The target was a PknH-like extracellular domain-containing protein from Actinokineospora.

Target sequence: MINNPDAHLSYRVPTNWQVDATAKPTVAGVDFSGTAAYGSYTCGGTGYSRAFATSATAQNPSDKDITAEKTAKTFTAAFSRVYFPGATVAEPDIRQLEVGGKKAVVATAVVTAKPADPTCASTRGEVAILAIDLDNATADRPRGIALLVVAADLAGGPQTPAPMTEAAVDAILSGATLR

Starting nanobody, numbered sequentially along its chain: QVQLQESGGGLVMTGGSLRLSCAVSGRTGSIFTVAWFRQAPGKEREFVSGMLWFVNRTYSADSVKDRFTISRDKTKNTVYLQMNSLKPEDTAVYYCAAPLSYDGLPLSDPRAYDYWGQGTQVTVSS

Structure prediction before any mutation:
């Protein structure tokens, strides 16, 4: 269980993931935290990681049109470029849902890579983002969009550590709760 | 507010090795990548190698990927560039860099980076 007050959400990762409380990357002007990662390895002198998750609340006081869908698309693109540099990124699939009575979306972009050595690096992966519209500010939560990001290899690279499956990524996102 | 300081440059013979260090200080938790660039006289700054700060993923230019290895010491907030089998064309000032925030540019593009070190000279003699 990863409880992230800054993101107003909690989520669960498999037991073979490692939490890194010091990893707080800034992406597209938003500070992420509550970071966990899985499957670190080295191949041909290059470092790799099979998956990570991180979370944030995105706010823009000047943008009255901020929505869960727009925000999910922005960060799907950003994290695809960061985690899968040079890969071809498909248009995200968007599905609508509710989390804790709030409107939310899951955006999923499949990425395709052609690494020089596909026995070392992934050939297919995804970035999947849960975005929850927090609506109006409350005493405990600012107005904004809560984000849970998962980026993961789906195919390619070594057999061990194994890539994620789409179902395992979906399980992480579907297990998230508002706090 | 990130500060970067390179060290470890010097003169080395062709075929030799050097290890560059980049000490990272300030708000180091907010960094998502640190990368090495180099600039030879009369040439544009070119990407060498980089790594993500929050996971173990590295990326390198094709011209160096078999000879240079980037790594990090988490306890020292230091990034290393191990350079092996050095060639005269590797002669350059080497810079480490970090972006303020990732804003869509390729990580091999020097315009993606906001914080730069002062540089360290590497000279490879014939």
């Amino acid at each position: 269980m990863i409880n992230n007050p800054d993101a107003h959400l909690s989520y669960r990762v498999p037991t073979n993931w490692q939490v890194d409380a010091t990893a707080k990357p800034t992406v597209a002007g938003v500070d992420f935290s509550g970071t966990a990662a899985y499957g670190s390895y080295t191949c041909g002198g290059t470092g790799y990681s099979r998956a990570f998750a991180t979370s944030a609340t995105a706010q823009n006081p000047s943008d009255k049109d901020i929505t869960a869908e727009k925000t999910a698309k922005t960060f799907t693109a950003a994290f695809s470029r960061v985690y899968f540099p040079g890969a071809t990124v498909a248009e995200p699939d968007i599905r609508q849902l509710e989390v804790g009575g709030k409107k939310a979306v899951v955006a999923t972009a499949v990425v395709t890579a052609k690494p020089a050595d596909p026995t070392c690096a992934s050939t297919r992966g995804e970035v999947a983002i849960l975005a929850i519209d927090l609506d109006n500010a409350t005493a405990d939560r600012p107005r904004g969009i809560a984000l849970l990001v998962v980026a993961a290899d789906l195919a390619g690279g070594p057999q061990t550590p194994a890539p994620m499956t789409e179902a395992a990524v979906d399980a992480i996102l579907s297990g998230a709760t508002l706090r | 507010q990130v500060q970067l300081q390179e060290s470890g440059g010097g003169l080395v013979m062709t075929g030799g090795s050097l290890r560059l260090s980049c000490a990272v200080s300030g708000r180091t938790g907010s960094i998502f990548t640190v990368a090495w660039f180099r600039q030879a006289p009369g040439k544009e700054r070119e990407f060498v190698s980089g790594m993500l700060w929050f996971v173990n993923r590295t990326y390198s230019a094709d011209s160096v990927k078999d000879r240079f290895t980037i790594s990090r010491d988490k306890t020292k907030n230091t990034v290393y560039l191990q350079m092996n089998s050095l060639k005269p064309e590797d002669t350059a000032v080497y810079y480490c860099a970090a972006p303020l925030s990732y804003d869509g540019l390729p990580l091999s593009d020097p315009r993606a980076y906001d914080y730069w070190g002062q540089g360290t000279q590497v000279t490879v003699s014939s």

All complexes described here were modeled, so every binding outcome is a prediction rather than a measurement.

Round 1 changed the binder's Asn56 to Phe in CDR2 and Ser101 to Lys in CDR3, and the pair was predicted to impair binding. Asn56 had hydrogen-bonded to target Ser40 and the backbone of Tyr41, Tyr48 and Ser49. Phe, whose ring lacks polar groups, lay against target Ser40 and Gly47 and retained hydrogen bonding only with Ser49. Lys101 lost serine's bonds to the target backbone at Ala28 and Gly29. Either change could have carried the cost.

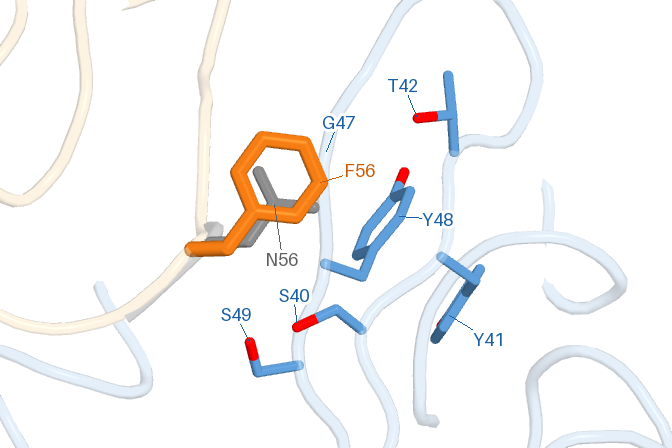
Binder Asn56 to Phe near target Ser40, Gly47 and Ser49, with the old side chain gray, the new one orange and target residues blue. Each close-up shows one of several predicted models, with close polar atoms joined by dashes; the discussion ignores those that don't recur across predictions.

Round 2 changed Ser101 to Arg, again with the starting design as the template. This was predicted to be very harmful. The variant could not be placed reliably on the target, so its contacts were unknown. Possibly the long, charged side chain fitted poorly where a small hydroxyl had reached the target backbone.

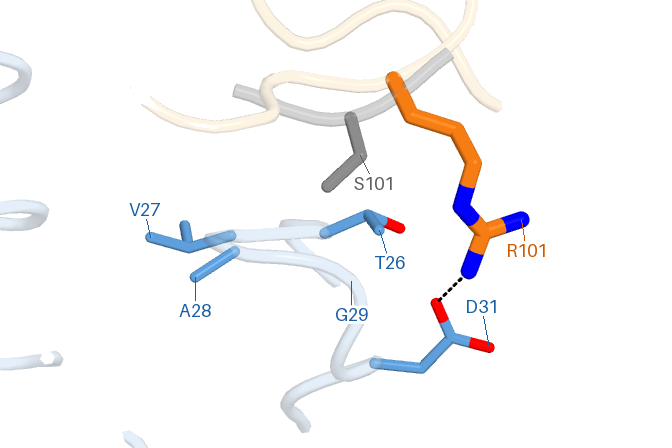
Binder Ser101 to Arg beside target Thr26, Ala28, Gly29 and Asp31.

In round 3, Asn56 to Phe came with Asp114 to Ser in CDR3, and together they were predicted to improve binding. Both entered the template. Phe56 again rested on target Ser40 and Gly47, small residues that can leave room for a flat ring, while position 114 had no lasting contact before or after. Elsewhere, some contacts disappeared and others formed, including a backbone hydrogen bond from binder Tyr102 to target Thr26. Neither change could be credited alone.

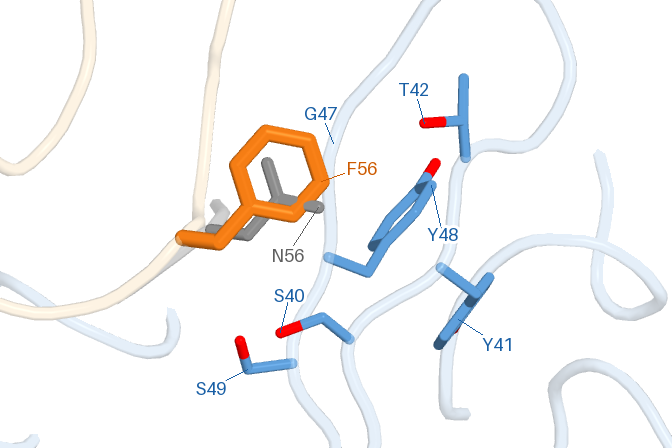
Binder Asn56 to Phe among target Ser40, Tyr41, Gly47, Tyr48 and Ser49.

Round 4 tested Ser101 to Lys by itself, which was predicted to impair binding severely. The bonds to target Ala28 and Gly29 vanished with nothing in their place, and the neighboring binder Tyr102 lost its backbone bonds to target Thr26 and Ala28. In this template, lysine apparently disturbed how CDR3 lay along the target loop.

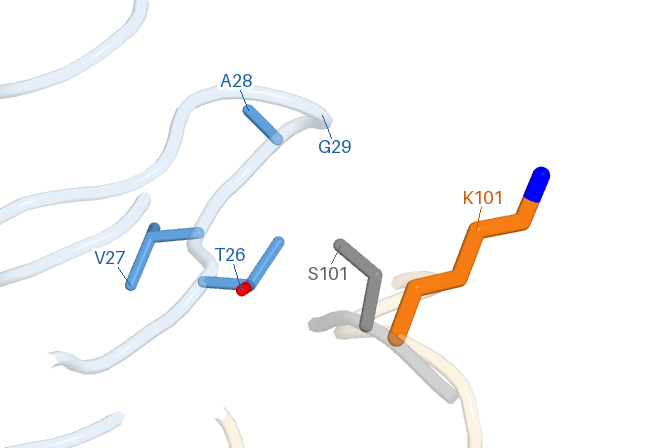
Binder Ser101 to Lys next to the target stretch from Thr26 through Gly29.

Round 5 combined Phe32 to Gly in CDR1 with Tyr102 to Trp in CDR3. The predicted effect was very harmful. Phe32 had covered target Pro25, Val27 and Val82, a nonpolar patch that glycine had no side chain to reach. Trp102 preserved the backbone bonds and the contact with target Val82, but gave up tyrosine's contacts with Ala78 and Arg81, including a hydrogen bond. Both positions lost packing, so both may have contributed.

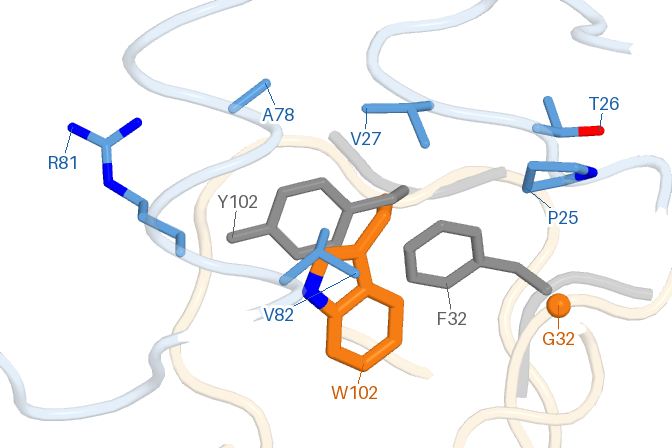
Binder Tyr102 to Trp and Phe32 to Gly, with target Pro25, Val27, Ala78, Arg81 and Val82.

Ser30 to Lys, the CDR1 change of round 6, was predicted to be helpful and joined the template. Serine had only grazed target Lys24 and Thr26, whereas lysine formed a salt bridge with target Asp31. Its length and positive charge probably turned an underused position into a productive one.

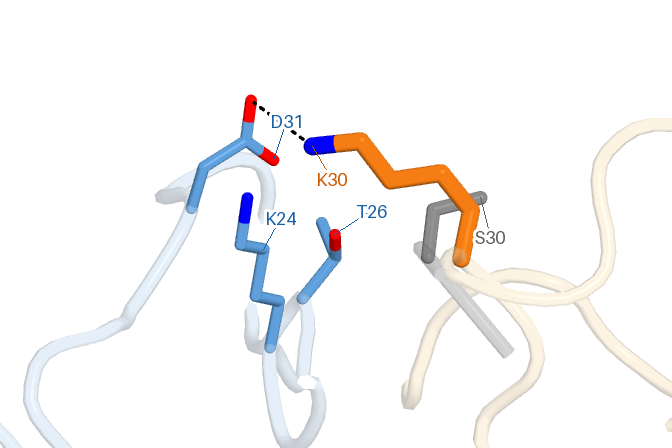
Binder Ser30 to Lys near target Lys24, Thr26 and Asp31.

Round 7 changed the binder's Gly29 to Phe in CDR1 and Tyr102 to Lys. Binding was predicted to be greatly impaired, and no dependable arrangement of the complex emerged. Gly29 had only brushed target Lys24, but Tyr102 had nestled against Val27, Ala78, Arg81 and Val82. Lysine would lack that broad ring and bring a positive charge near target Arg81, although added bulk at position 29 may also have mattered.

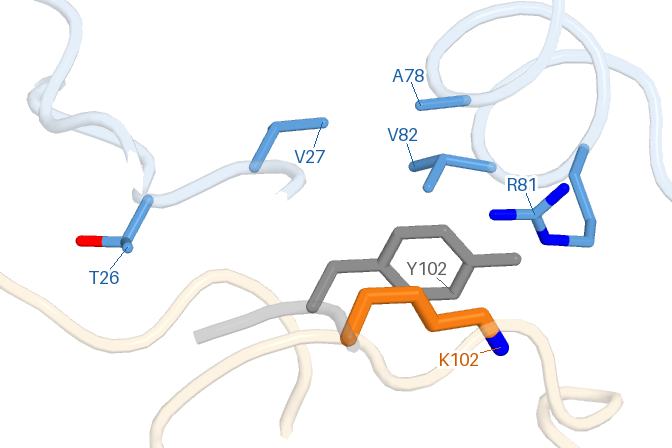
Binder Tyr102 to Lys among target Val27, Ala78, Arg81 and Val82.

In round 8, Asp103 to Ser in CDR3 was predicted to be very harmful. Neither residue made lasting contact with the target, so the contacts did not explain the result. Aspartate may have helped shape the loop.

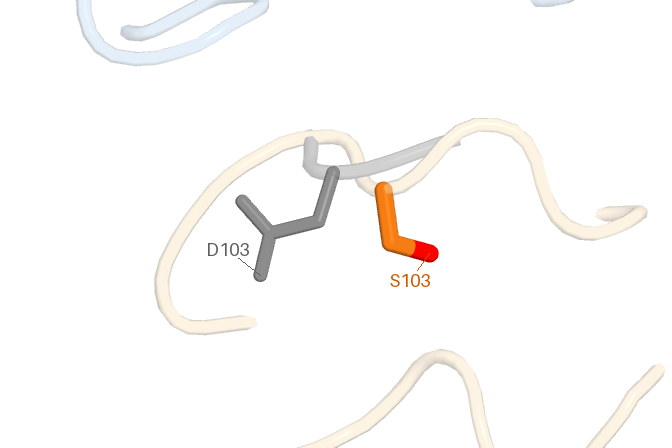
Binder Asp103 to Ser, with no target residue close enough to draw.

Round 9 changed Ala112 to Ser, further along CDR3, and was predicted to impair binding. The change added a hydroxyl at a position that engaged the target in neither form. Again, the contacts offered no explanation.

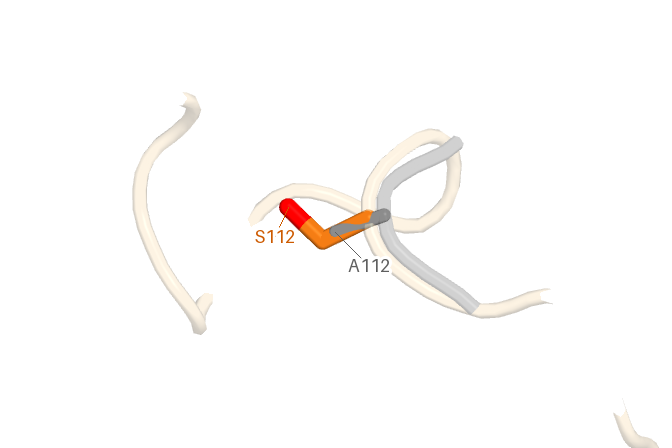
Binder Ala112 to Ser, with no target residue in drawing range.

Round 10 changed the binder's Gly29 to Asp, which was predicted to be harmless but brought no clear gain, so the template kept glycine. Both residues merely skimmed target Lys24. An opposite charge nearby was evidently not enough to produce a salt bridge.

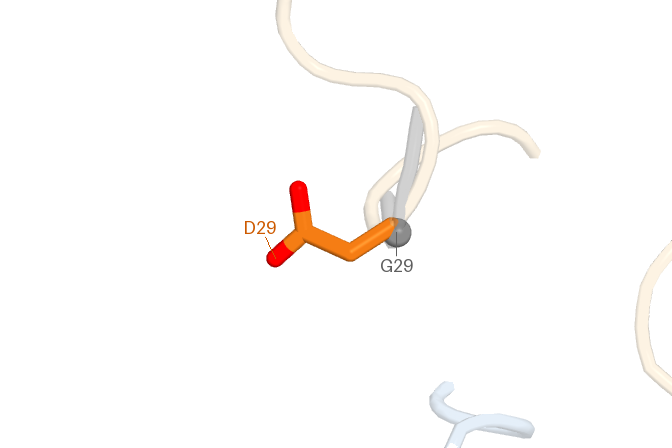
Binder Gly29 to Asp, with no target residue near enough to be shown.

Round 11 made two changes in CDR2, Arg57 to Phe and Tyr59 to Phe. They were predicted to impair binding sharply. Phe57 kept arginine's contact with target Tyr48 and reached Pro85, but lost the hydrogen bond to the backbone of Tyr83. Tyr59 had bonded to the backbone of target Val82 and leaned on Pro85, and Phe59 did neither. Removing two hydrogen-bond donors from this stretch of backbone was a plausible cause.

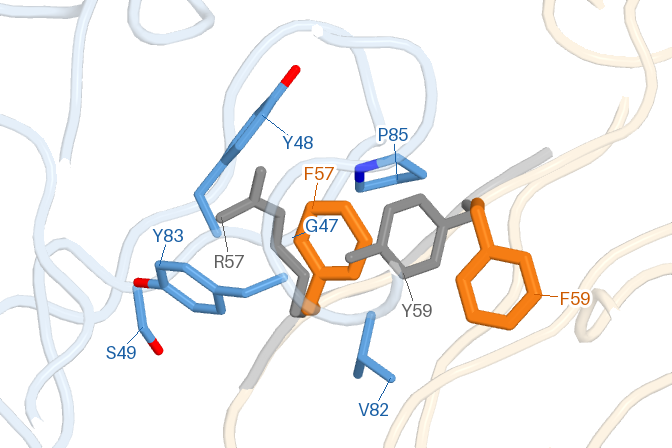
Binder Arg57 to Phe and Tyr59 to Phe, with target Tyr48, Val82, Tyr83 and Pro85.

Val55 to Ser and Phe56 to Tyr, paired in CDR2 in round 12, were predicted to be very harmful. Val55 had sat against the rings of target Phe52 and Tyr83, a setting likely to suit a small polar serine poorly. Tyrosine added a hydroxyl to the ring that had rested on target Ser40 and Gly47. The variant's placement was too uncertain to show new contacts, and the two effects could not be separated.

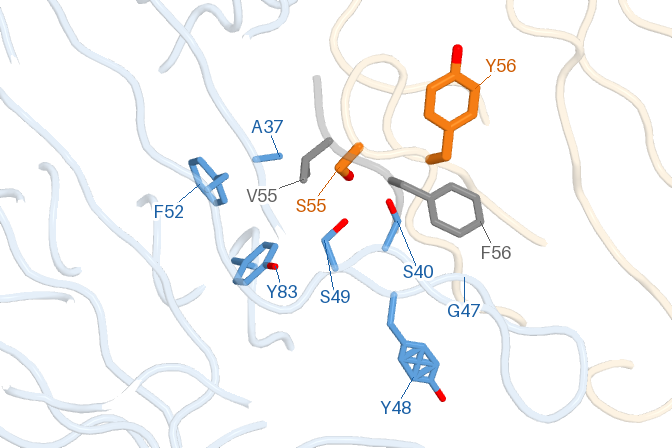
Binder Phe56 to Tyr and Val55 to Ser, overlaid on the template's pose near target Ser40, Gly47, Phe52 and Tyr83.

Round 13 changed Arg57 to Gly, and predicted binding was heavily impaired. Glycine lost the bond to target Tyr83 and made only glancing contact with Gly47 and Tyr48. A few contacts appeared elsewhere, but binder Phe32 left target Pro25 and Val27, and binder Phe54 left target Val82. This suggested that arginine helped seat the wider interface.

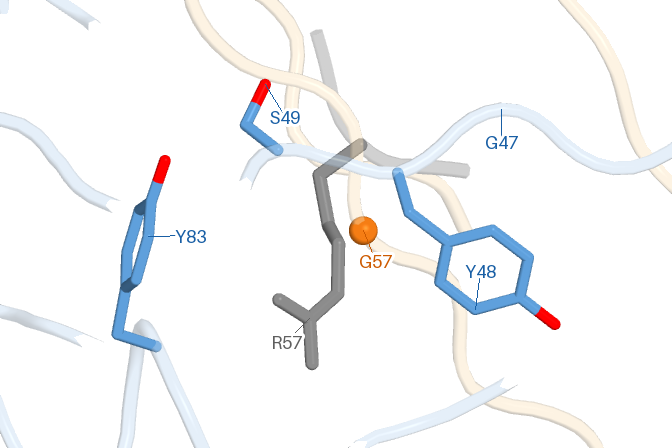
Binder Arg57 to Gly beside target Gly47, Tyr48, Ser49 and Tyr83.

Round 14 brought Phe54 to Tyr in CDR2 and Leu100 to Tyr in CDR3, a combination predicted to be very harmful. Tyr54 still met target Ala23, Pro25 and Phe52 but no longer Val82, while position 100 stayed in marginal contact with target Thr26. A hydroxyl may have been unwelcome in the nonpolar site around position 54, though an effect of Tyr100 could not be excluded.

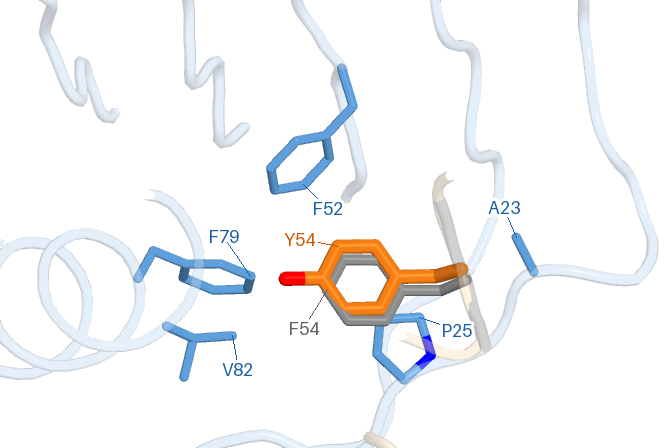
Binder Phe54 to Tyr among target Ala23, Pro25, Phe52, Phe79 and Val82.

In round 15, Tyr59 to Glu was predicted to impair binding greatly. Glutamate hardly reached target Pro85 and lost the bond to the backbone of Val82, and binder Phe54 also parted from Val82. Like phenylalanine earlier, a charged glutamate side chain could not donate a hydrogen bond, which suggested that tyrosine's hydroxyl mattered here.

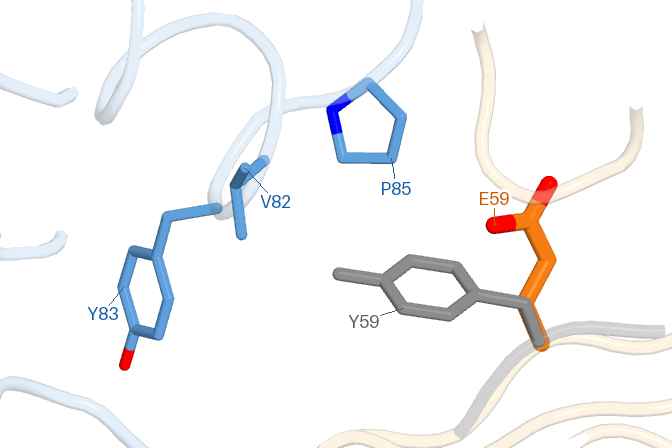
Binder Tyr59 to Glu near target Val82, Tyr83 and Pro85.

Round 16 changed Pro99 to Ala and Ser101 to Lys, both in CDR3. The pair was predicted to be helpful and was carried forward. Position 99 had no stable target contact in either form, and Lys101 lay against target Thr26 just as serine did in this template, so the contacts did not explain the gain. Removing the rigid proline may have let the loop accommodate a lysine that had fared badly before. However, Ala99 was never tested alone, and the template had also acquired Lys30 since round 4.

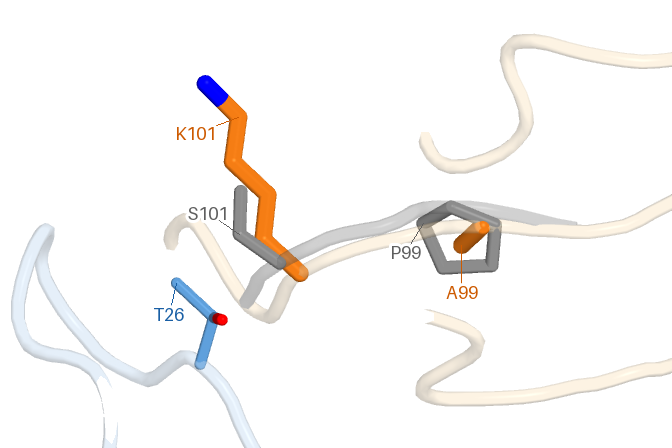
Binder Ser101 to Lys and Pro99 to Ala, with target Thr26.

That design was the best overall, carrying Ser30 to Lys, Asn56 to Phe, Pro99 to Ala, Ser101 to Lys and Asp114 to Ser. It was predicted to bind far better than the starting nanobody, and its interface was modeled with confidence.

Final sequence: QVQLQESGGGLVMTGGSLRLSCAVSGRTGKIFTVAWFRQAPGKEREFVSGMLWFVFRTYSADSVKDRFTISRDKTKNTVYLQMNSLKPEDTAVYYCAAALKYDGLPLSDPRAYSYWGQGTQVTVSS

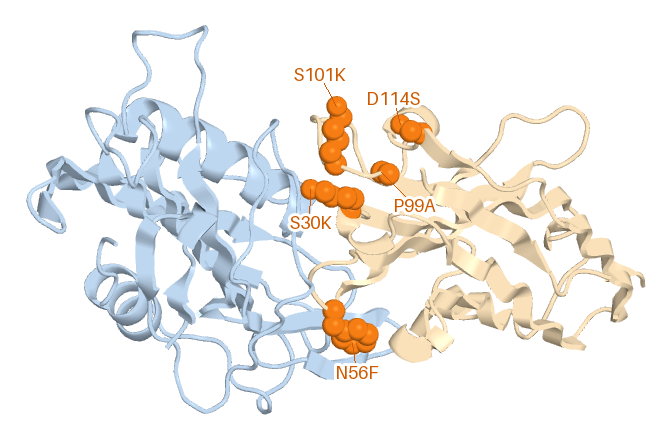
The whole final complex, with the target pale blue, the binder pale orange and side chains that differ from the start as orange spheres.

Against this target, the predictions favored a binder with an aromatic and nonpolar core: Phe32 and Phe54 over target Pro25 and Val82, Val55 against target Phe52 and Tyr83, and Tyr102 on target Val27, Ala78 and Val82. Backbone hydrogen bonds accompanied that core, linking binder Phe56 and Thr58 to target Ser49 and Gly47, and binder Tyr102 to target Thr26 and Ala28. The predictions also favored a long arginine at position 57 against target Tyr48 and Tyr83, a tyrosine at 59 to bond with the backbone of target Val82, and a lysine at 30 to pair with target Asp31. Binder Lys74, in the framework, formed another salt bridge with target Asp20, though it was never varied.

The predictions disfavored variants that stripped core side chains, made them more polar or removed the donors at positions 57 and 59. They also argued for keeping binder Asp103 and Ala112 despite their lack of direct contacts. A long, positive side chain at 101 depended on its surroundings, and was favored only as lysine in a design that also carried Ala99 and Lys30.